# Reading a minibinder's interface with an archaeal hydrogenase maturation protease

The starting design is a 92-residue helical minibinder that lays helices 2, 3 and 4 against a largely helical face of its target, a hydrogenase maturation protease from Archaea.

Target sequence: MRVVVLGIGNILLRDEGVGVRVVEELRKLELPDYVEVYDGATLGIALLNLLSDSDKAVIVDAVFGGGKPGDIYRFSLYEILDTPLKNLISAHDIDFVTAFKMGKDLLNLPQNIVVVGIEPKTIEEGMELSDEVKKAIPKAIEIILEEIRGL

Starting binder: MTKMEKMREKAEELMDEYEMDEDDQEKFLDALDEFGELIDELNEEYDEDIYDLAEENLDEQKEIVERQGAKGKKGVFFDIAFTAMEEFLRNQ

The predicted pose of the binder on its target:
Amino acid sequence: MRVVVLGIGNILLRDEGVGVRVVEELRKLELPDYVEVYDGATLGIALLNLLSDSDKAVIVDAVFGGGKPGDIYRFSLYEILDTPLKNLISAHDIDFVTAFKMGKDLLNLPQNIVVVGIEPKTIEEGMELSDEVKKAIPKAIEIILEEIRGL
Amino acid sequence: MTKMEKMREKAEELMDEYEMDEDDQEKFLDALDEFGELIDELNEEYDEDIYDLAEENLDEQKEIVERQGAKGKKGVFFDIAFTAMEEFLRNQ
Repeated sequence: MRVVVLGIGNILLRDEGVGVRVVEELRKLELPDYVEVYDGATLGIALLNLLSDSDKAVIVDAVFGGGKPGDIYRFSLYEILDTPLKNLISAHDIDFVTAFKMGKDLLNLPQNIVVVGIEPKTIEEGMELSDEVKKAIPKAIEIILEEIRGL
Repeated sequence: MTKMEKMREKAEELMDEYEMDEDDQEKFLDALDEFGELIDELNEEYDEDIYDLAEENLDEQKEIVERQGAKGKKGVFFDIAFTAMEEFLRNQ
């Protein structure tokens, strides 16, 4: 059994890096041996190499869901595959969804892929998360742990 | 030939060499078409050379996959994807 947790985003663009920040905190915890945690940064199609031959994946990223900064969303990646790419939430969502569509029929990708999305406030140059987004991290981790343990 | 047609032709050549199933070929080509359409759209909307930026990003991703290693079907997938997308992004 293999579960991959993948944080996506650009830590140089403030809240856009929240997925990476969450997995940095997640790594500090004691996790089951079947769990692998990766900083996916903005690796695009290369991310599929990390996901291949896993039983489940959890993707952590900034998601503009129409809510308030720090709101958390939880949904299957397969629910958004039919969304036009220009309507997707960020550039690295576009890259990842495009890559996933290419690989889903050719690679052994998991059927269970959960996105844990955090609503951003500020996307601009900088390393600091907004207060609202930073405060969402403990809840995001709680949700991720539920997904890891609830196989 | 257009950039899209060259990308498809290059992908089809590799798919034939790898003896890829026809159904899988169609799905891969559809995704490559969507990639090309998106890059063209972005390049029209912005003053920056989106083809150059995308090519630099793709080179970086290719290097990372080489370090991670990709064998069998993964190797085939990345070979086709990188080769086809590089063909699309090059100036003609």

Binder F28, A31 and F35 gather around target M102, while binder F77 and F78 cover a hydrophobic patch that includes target I45 and L48. At the edges, binder K27, E34 and K74 form salt bridges with target D105, K101 and D53, respectively.

Nothing here is measured in a lab; all structures and outcomes come from computer prediction. Every mutation is in the binder, and each mutant is built from and compared with the best design so far, the incumbent.

## Helix 2 and the surface around target M102

What does D24→A/F35→W do? It outperforms the starting design by a wide margin in silico and becomes the incumbent. Binder A24 still touches target L106, and W35 still rests on target M102, which binder M85 now also reaches. Shedding a charge beside a leucine and enlarging a ring could each help, but their effects are not separated.

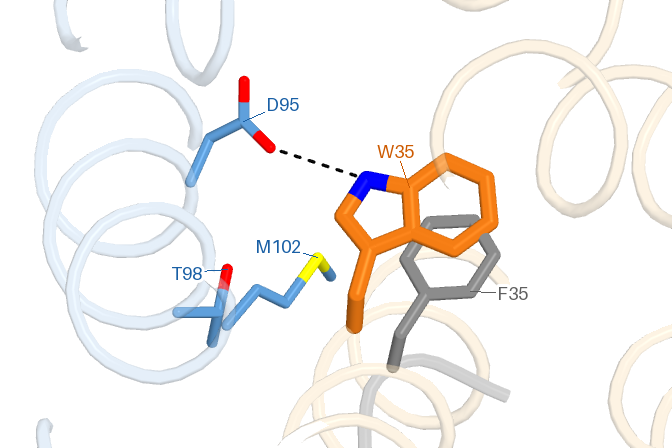
F35→W with target D95, T98 and M102, showing the old side chain in gray, the new one in orange and target residues in blue. Dashes in these pictures mark polar contacts in a single prediction; a bond that most other predictions lack is treated as absent in the text.

How does A31→G/K74→R fare? This mutant underperforms. Binder A31 lies against target K101 and M102, whereas glycine hardly reaches the surface, and binder W35 also loses M102. R74 adds a salt bridge to target D53, so lost packing on helix 2 is the likelier cause.

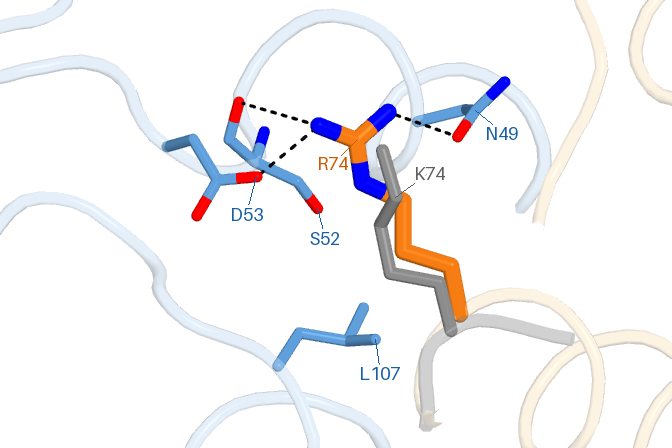
K74→R with target N49, S52, D53 and L107.

What happens with L32→Y/L38→N/F77→N? The mutant underperforms severely, and the prediction cannot place it reliably. In the incumbent, binder L32 meets target M102, L38 meets target I94, and F77 sits among target I45, L48, M102, G103, L106 and L107. Asparagine is probably a poor fit for such greasy sites, though no single mutation can be blamed.

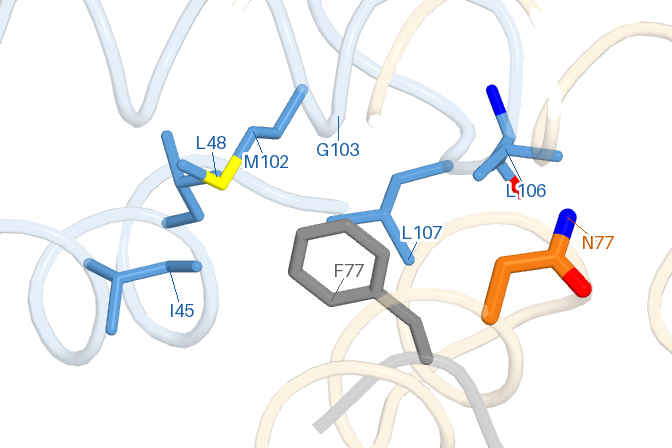
F77→N, laid onto the incumbent's pose, with target I45, L48, M102, G103, L106 and L107.

And E34→H/L38→F/A70→L? It falls far below the incumbent in silico. Binder position 34 loses its salt bridge to target K101, and F38 gives up leucine's contact with target I94. Binder L70 gains target N49, but neighboring G69 loses its backbone hydrogen bond to that residue. Any of these losses may contribute.

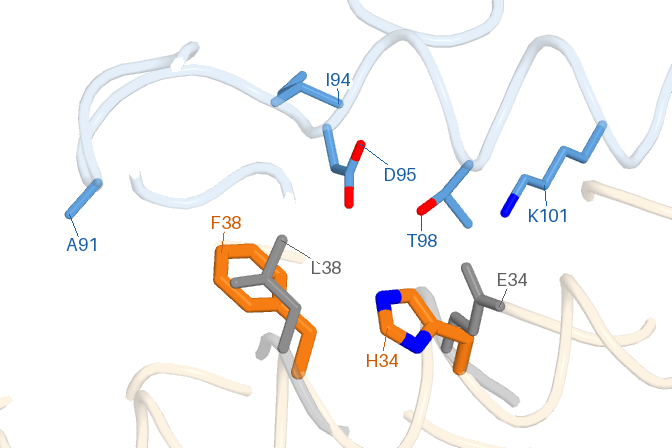
L38→F and E34→H with target A91, I94, D95, T98 and K101.

What does A31→P do alone? It outperforms the incumbent and replaces it. Proline keeps alanine's contacts with target K101 and M102. Elsewhere, binder E34 gains a hydrogen bond to the backbone of target L85, and binder L38 reaches target L85 and K86, while binder M20, A24 and F28 leave target L106. Proline often strains a helix, but here it may reseat helix 2 favorably.

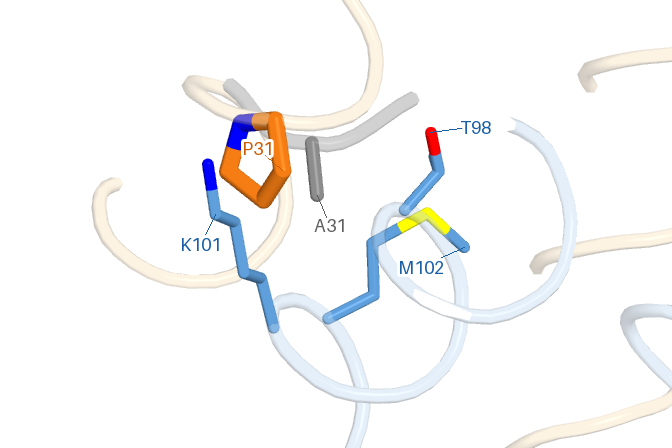
A31→P with target T98, K101 and M102.

## Helix 3 near target L43, and helix 2 alongside

How does Q61→A compare? The mutant is level with the incumbent, which stays. Binder Q61 touches target L43 and hydrogen-bonds to the backbone of target G44, I45 and A46; alanine gives up nearly all of this. Those bonds may only just repay the cost of taking a polar group out of water.

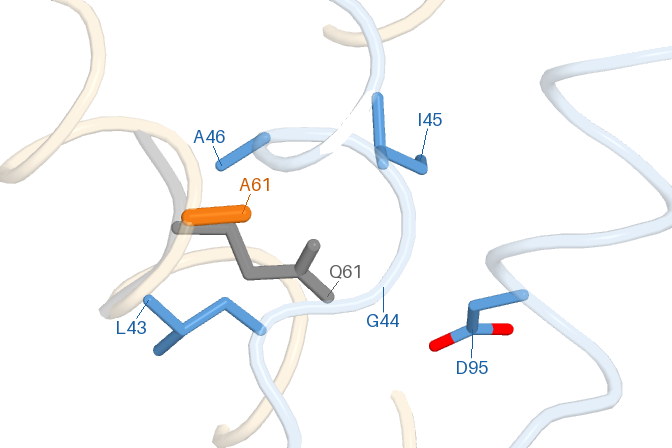
Q61→A with target L43, G44, I45, A46 and D95.

What about N57→R/Q61→A/I64→F? This combination outperforms in silico and is carried forward. Binder R57 replaces a hydrogen bond to target D95 with a salt bridge and leans on target A91. Binder F64 spreads from target L43 onto A46 and L50. Since Q61→A is neutral alone, the gain probably involves the new charge pair, the broader hydrophobic cover or both.

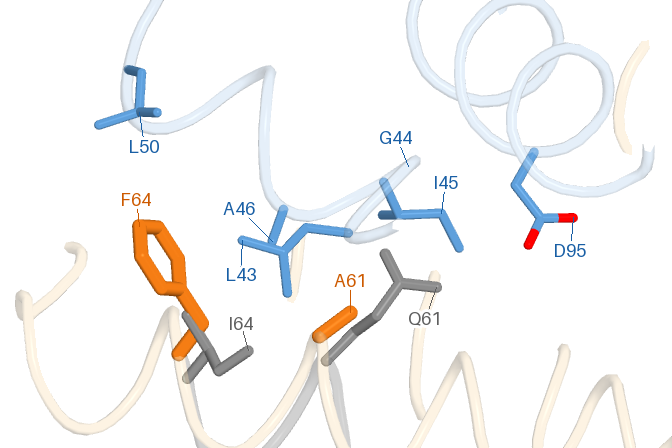
Q61→A and I64→F with target L43, G44, I45, A46, L50 and D95.

Where does L14→K/P31→G land? It underperforms heavily. Binder G31 loses proline's hold on target K101 and M102, and binder E34 and L38 lose their links to target L85 and K86, respectively. Position 14 has no lasting target contact in either form, although lysine there could disturb the binder's own fold.

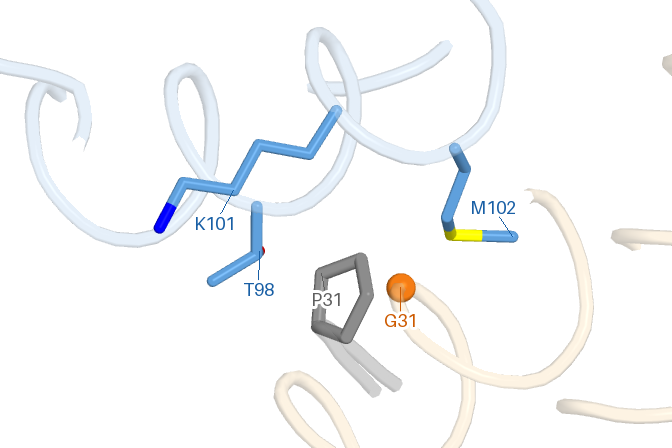
P31→G with target T98, K101 and M102.

What follows from the charge reversal E60→R? Performance is essentially unchanged, and the incumbent stands. Both side chains only graze target T42 and L43, so charge seems to matter little at this peripheral spot.

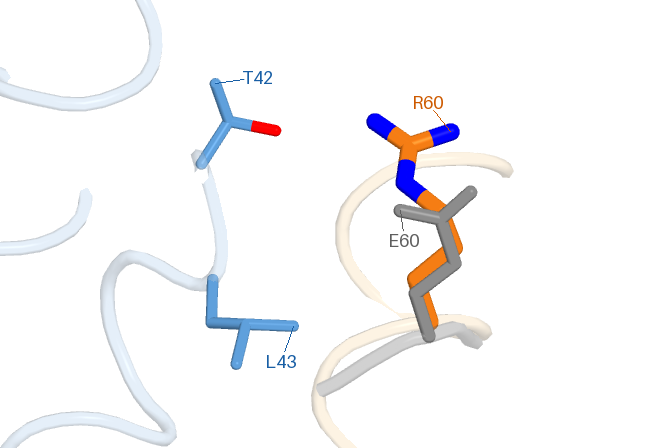
E60→R with target T42 and L43.

## Helices 2 and 4, from the central patch to the rim

How does P31→G/E48→D/K73→P turn out? It underperforms by a large margin. Binder position 48 stays clear of the target, and position 73 only brushes target L106 and L107 before and after. G31 again retreats from target K101 and M102, with the same losses at target L85 and K86. That repetition points to glycine, though proline in helix 4 may add a cost.

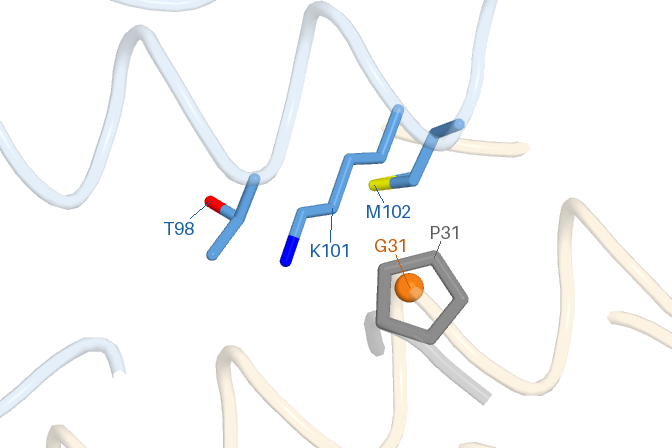
P31→G with target T98, K101 and M102.

What is the effect of F28→S/L38→Y/R57→L? The incumbent outperforms this mutant. Binder S28 scarcely reaches target M102, and L57 forfeits target A91 and the salt bridge to target D95. Y38 keeps leucine's contacts with target L85, K86 and I94, making the other mutations the more obvious suspects.

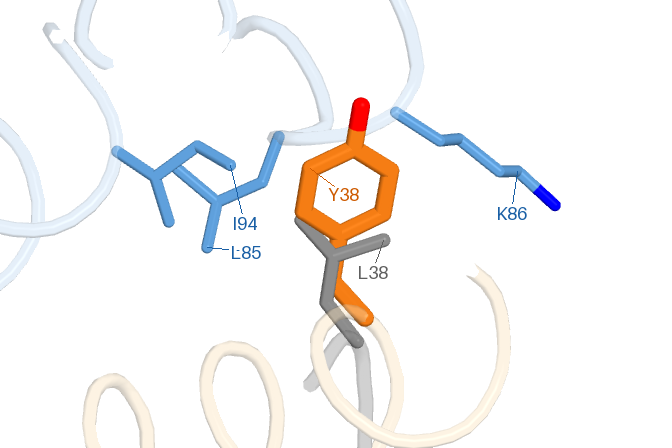
L38→Y with target L85, K86 and I94.

What comes of M1→P/M85→N? In silico it underperforms drastically, with no dependable binding position. Binder M1 makes no regular target contact, whereas binder M85 spans target I45 and M102. A short, polar side chain between those hydrophobic residues is the more plausible cause.

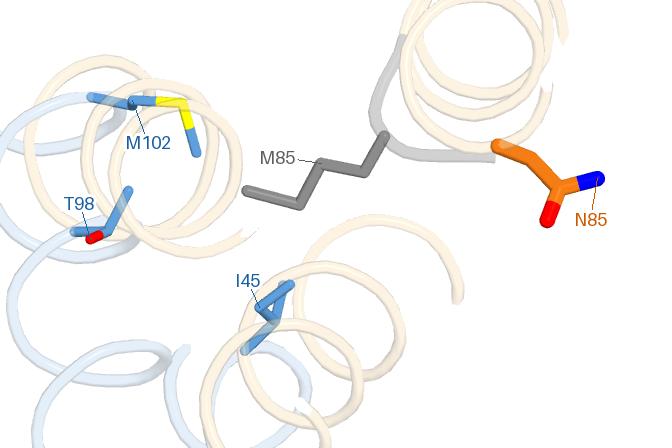
M85→N, laid onto the incumbent's pose, with target I45, T98 and M102.

How does K74→R/Q92→N perform? It roughly matches the incumbent and is not kept. Binder R74 gains a salt bridge to target D53 and hydrogen bonds to the backbone of target N49 and S52, but leaves target L107 and approaches the like-charged target R2. These effects may cancel. Binder position 92 stays off the interface.

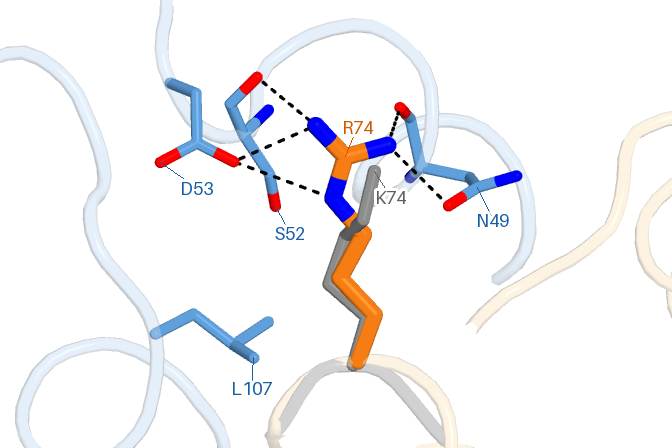
K74→R with target N49, S52, D53 and L107.

What results from L38→H/G69→H/F77→I? The mutant underperforms badly, and the binder shifts on the target. H38 leaves target L85, K86 and I94, and H69 loses the backbone hydrogen bond to target N49. I77 retains target L106 and L107 but not L48, A99, M102 or G103. Isoleucine may be too small for that pocket, though the mutations act together here.

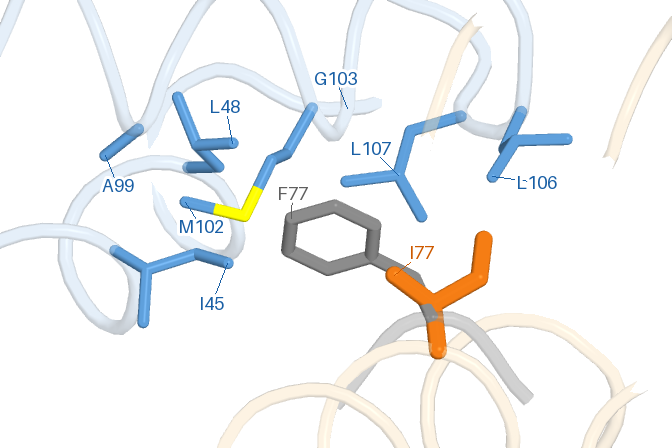
F77→I with target I45, L48, A99, M102, G103, L106 and L107.

How does P31→G/K74→R do? It underperforms sharply in silico. Binder R74 keeps lysine's contacts and adds a salt bridge to target D53. Meanwhile, G31 comes away from target K101 and M102, and binder E34 and L38 both lose target L85.

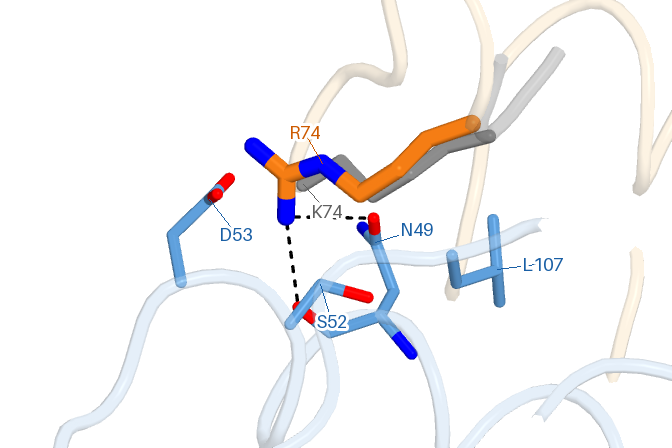
K74→R with target N49, S52, D53 and L107.

And K74→R by itself? It ties with the incumbent, which remains. Binder R74 makes the same contacts as in the previous mutant, including the bridge to target D53, without a clear benefit. This traces that mutant's large drop to P31→G, probably through lost packing and a more flexible helix.

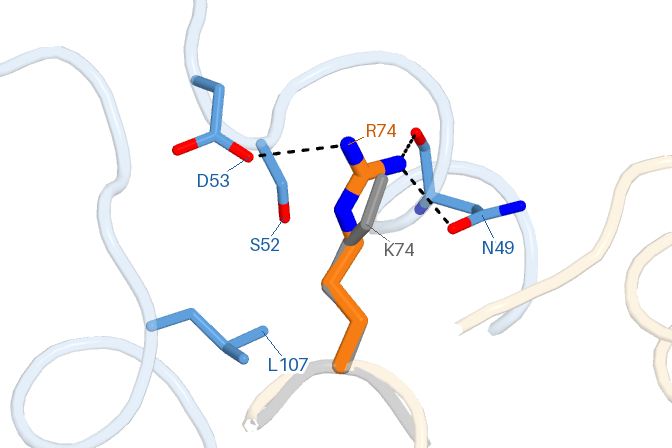
K74→R with target N49, S52, D53 and L107.

## The whole interface

The best design carries D24→A/A31→P/F35→W/N57→R/Q61→A/I64→F. It far outperforms the start in silico, and its interface is predicted with confidence.

Final binder: MTKMEKMREKAEELMDEYEMDEDAQEKFLDPLDEWGELIDELNEEYDEDIYDLAEERLDEAKEFVERQGAKGKKGVFFDIAFTAMEEFLRNQ

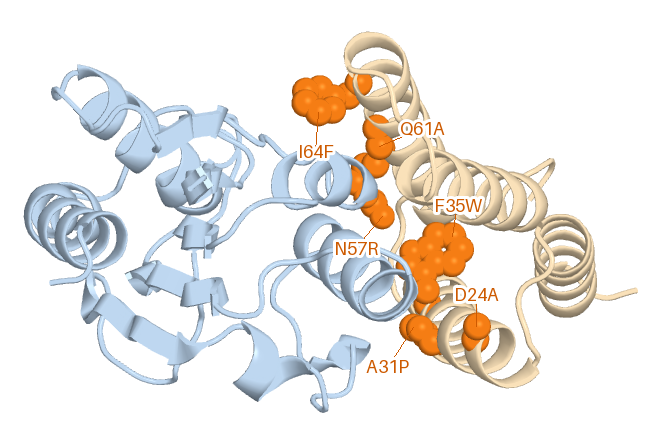
The final complex, with the target in pale blue, the binder in pale orange and side chains that differ from the start as orange spheres.

The predictions favor hydrophobic cover over target I45, L48 and M102, supplied by binder F77, F78, F82 and M85, with F28 and L32 alongside. Binder position 31 has the clearest preference: against target K101 and M102, proline does better than alanine, and glycine does poorly.

Around that center, the favored design puts binder W35 against target T98 and D95, L38 against target L85, K86 and I94, and F64 over target L43, A46 and L50. Binder K27, E34 and R57 pair with target D105, K101 and D95, respectively, and the backbone of binder G69 bonds to target N49. Support for these choices comes from modelled contacts and combined mutations rather than isolated tests.

The predictions argue against glycine at binder position 31 and, less directly, against smaller or polar replacements at 28, 38, 77 and 85. Binder positions 60, 61 and 74 tolerate the substitutions tried, and extra polar contacts at 74 bring no predicted gain.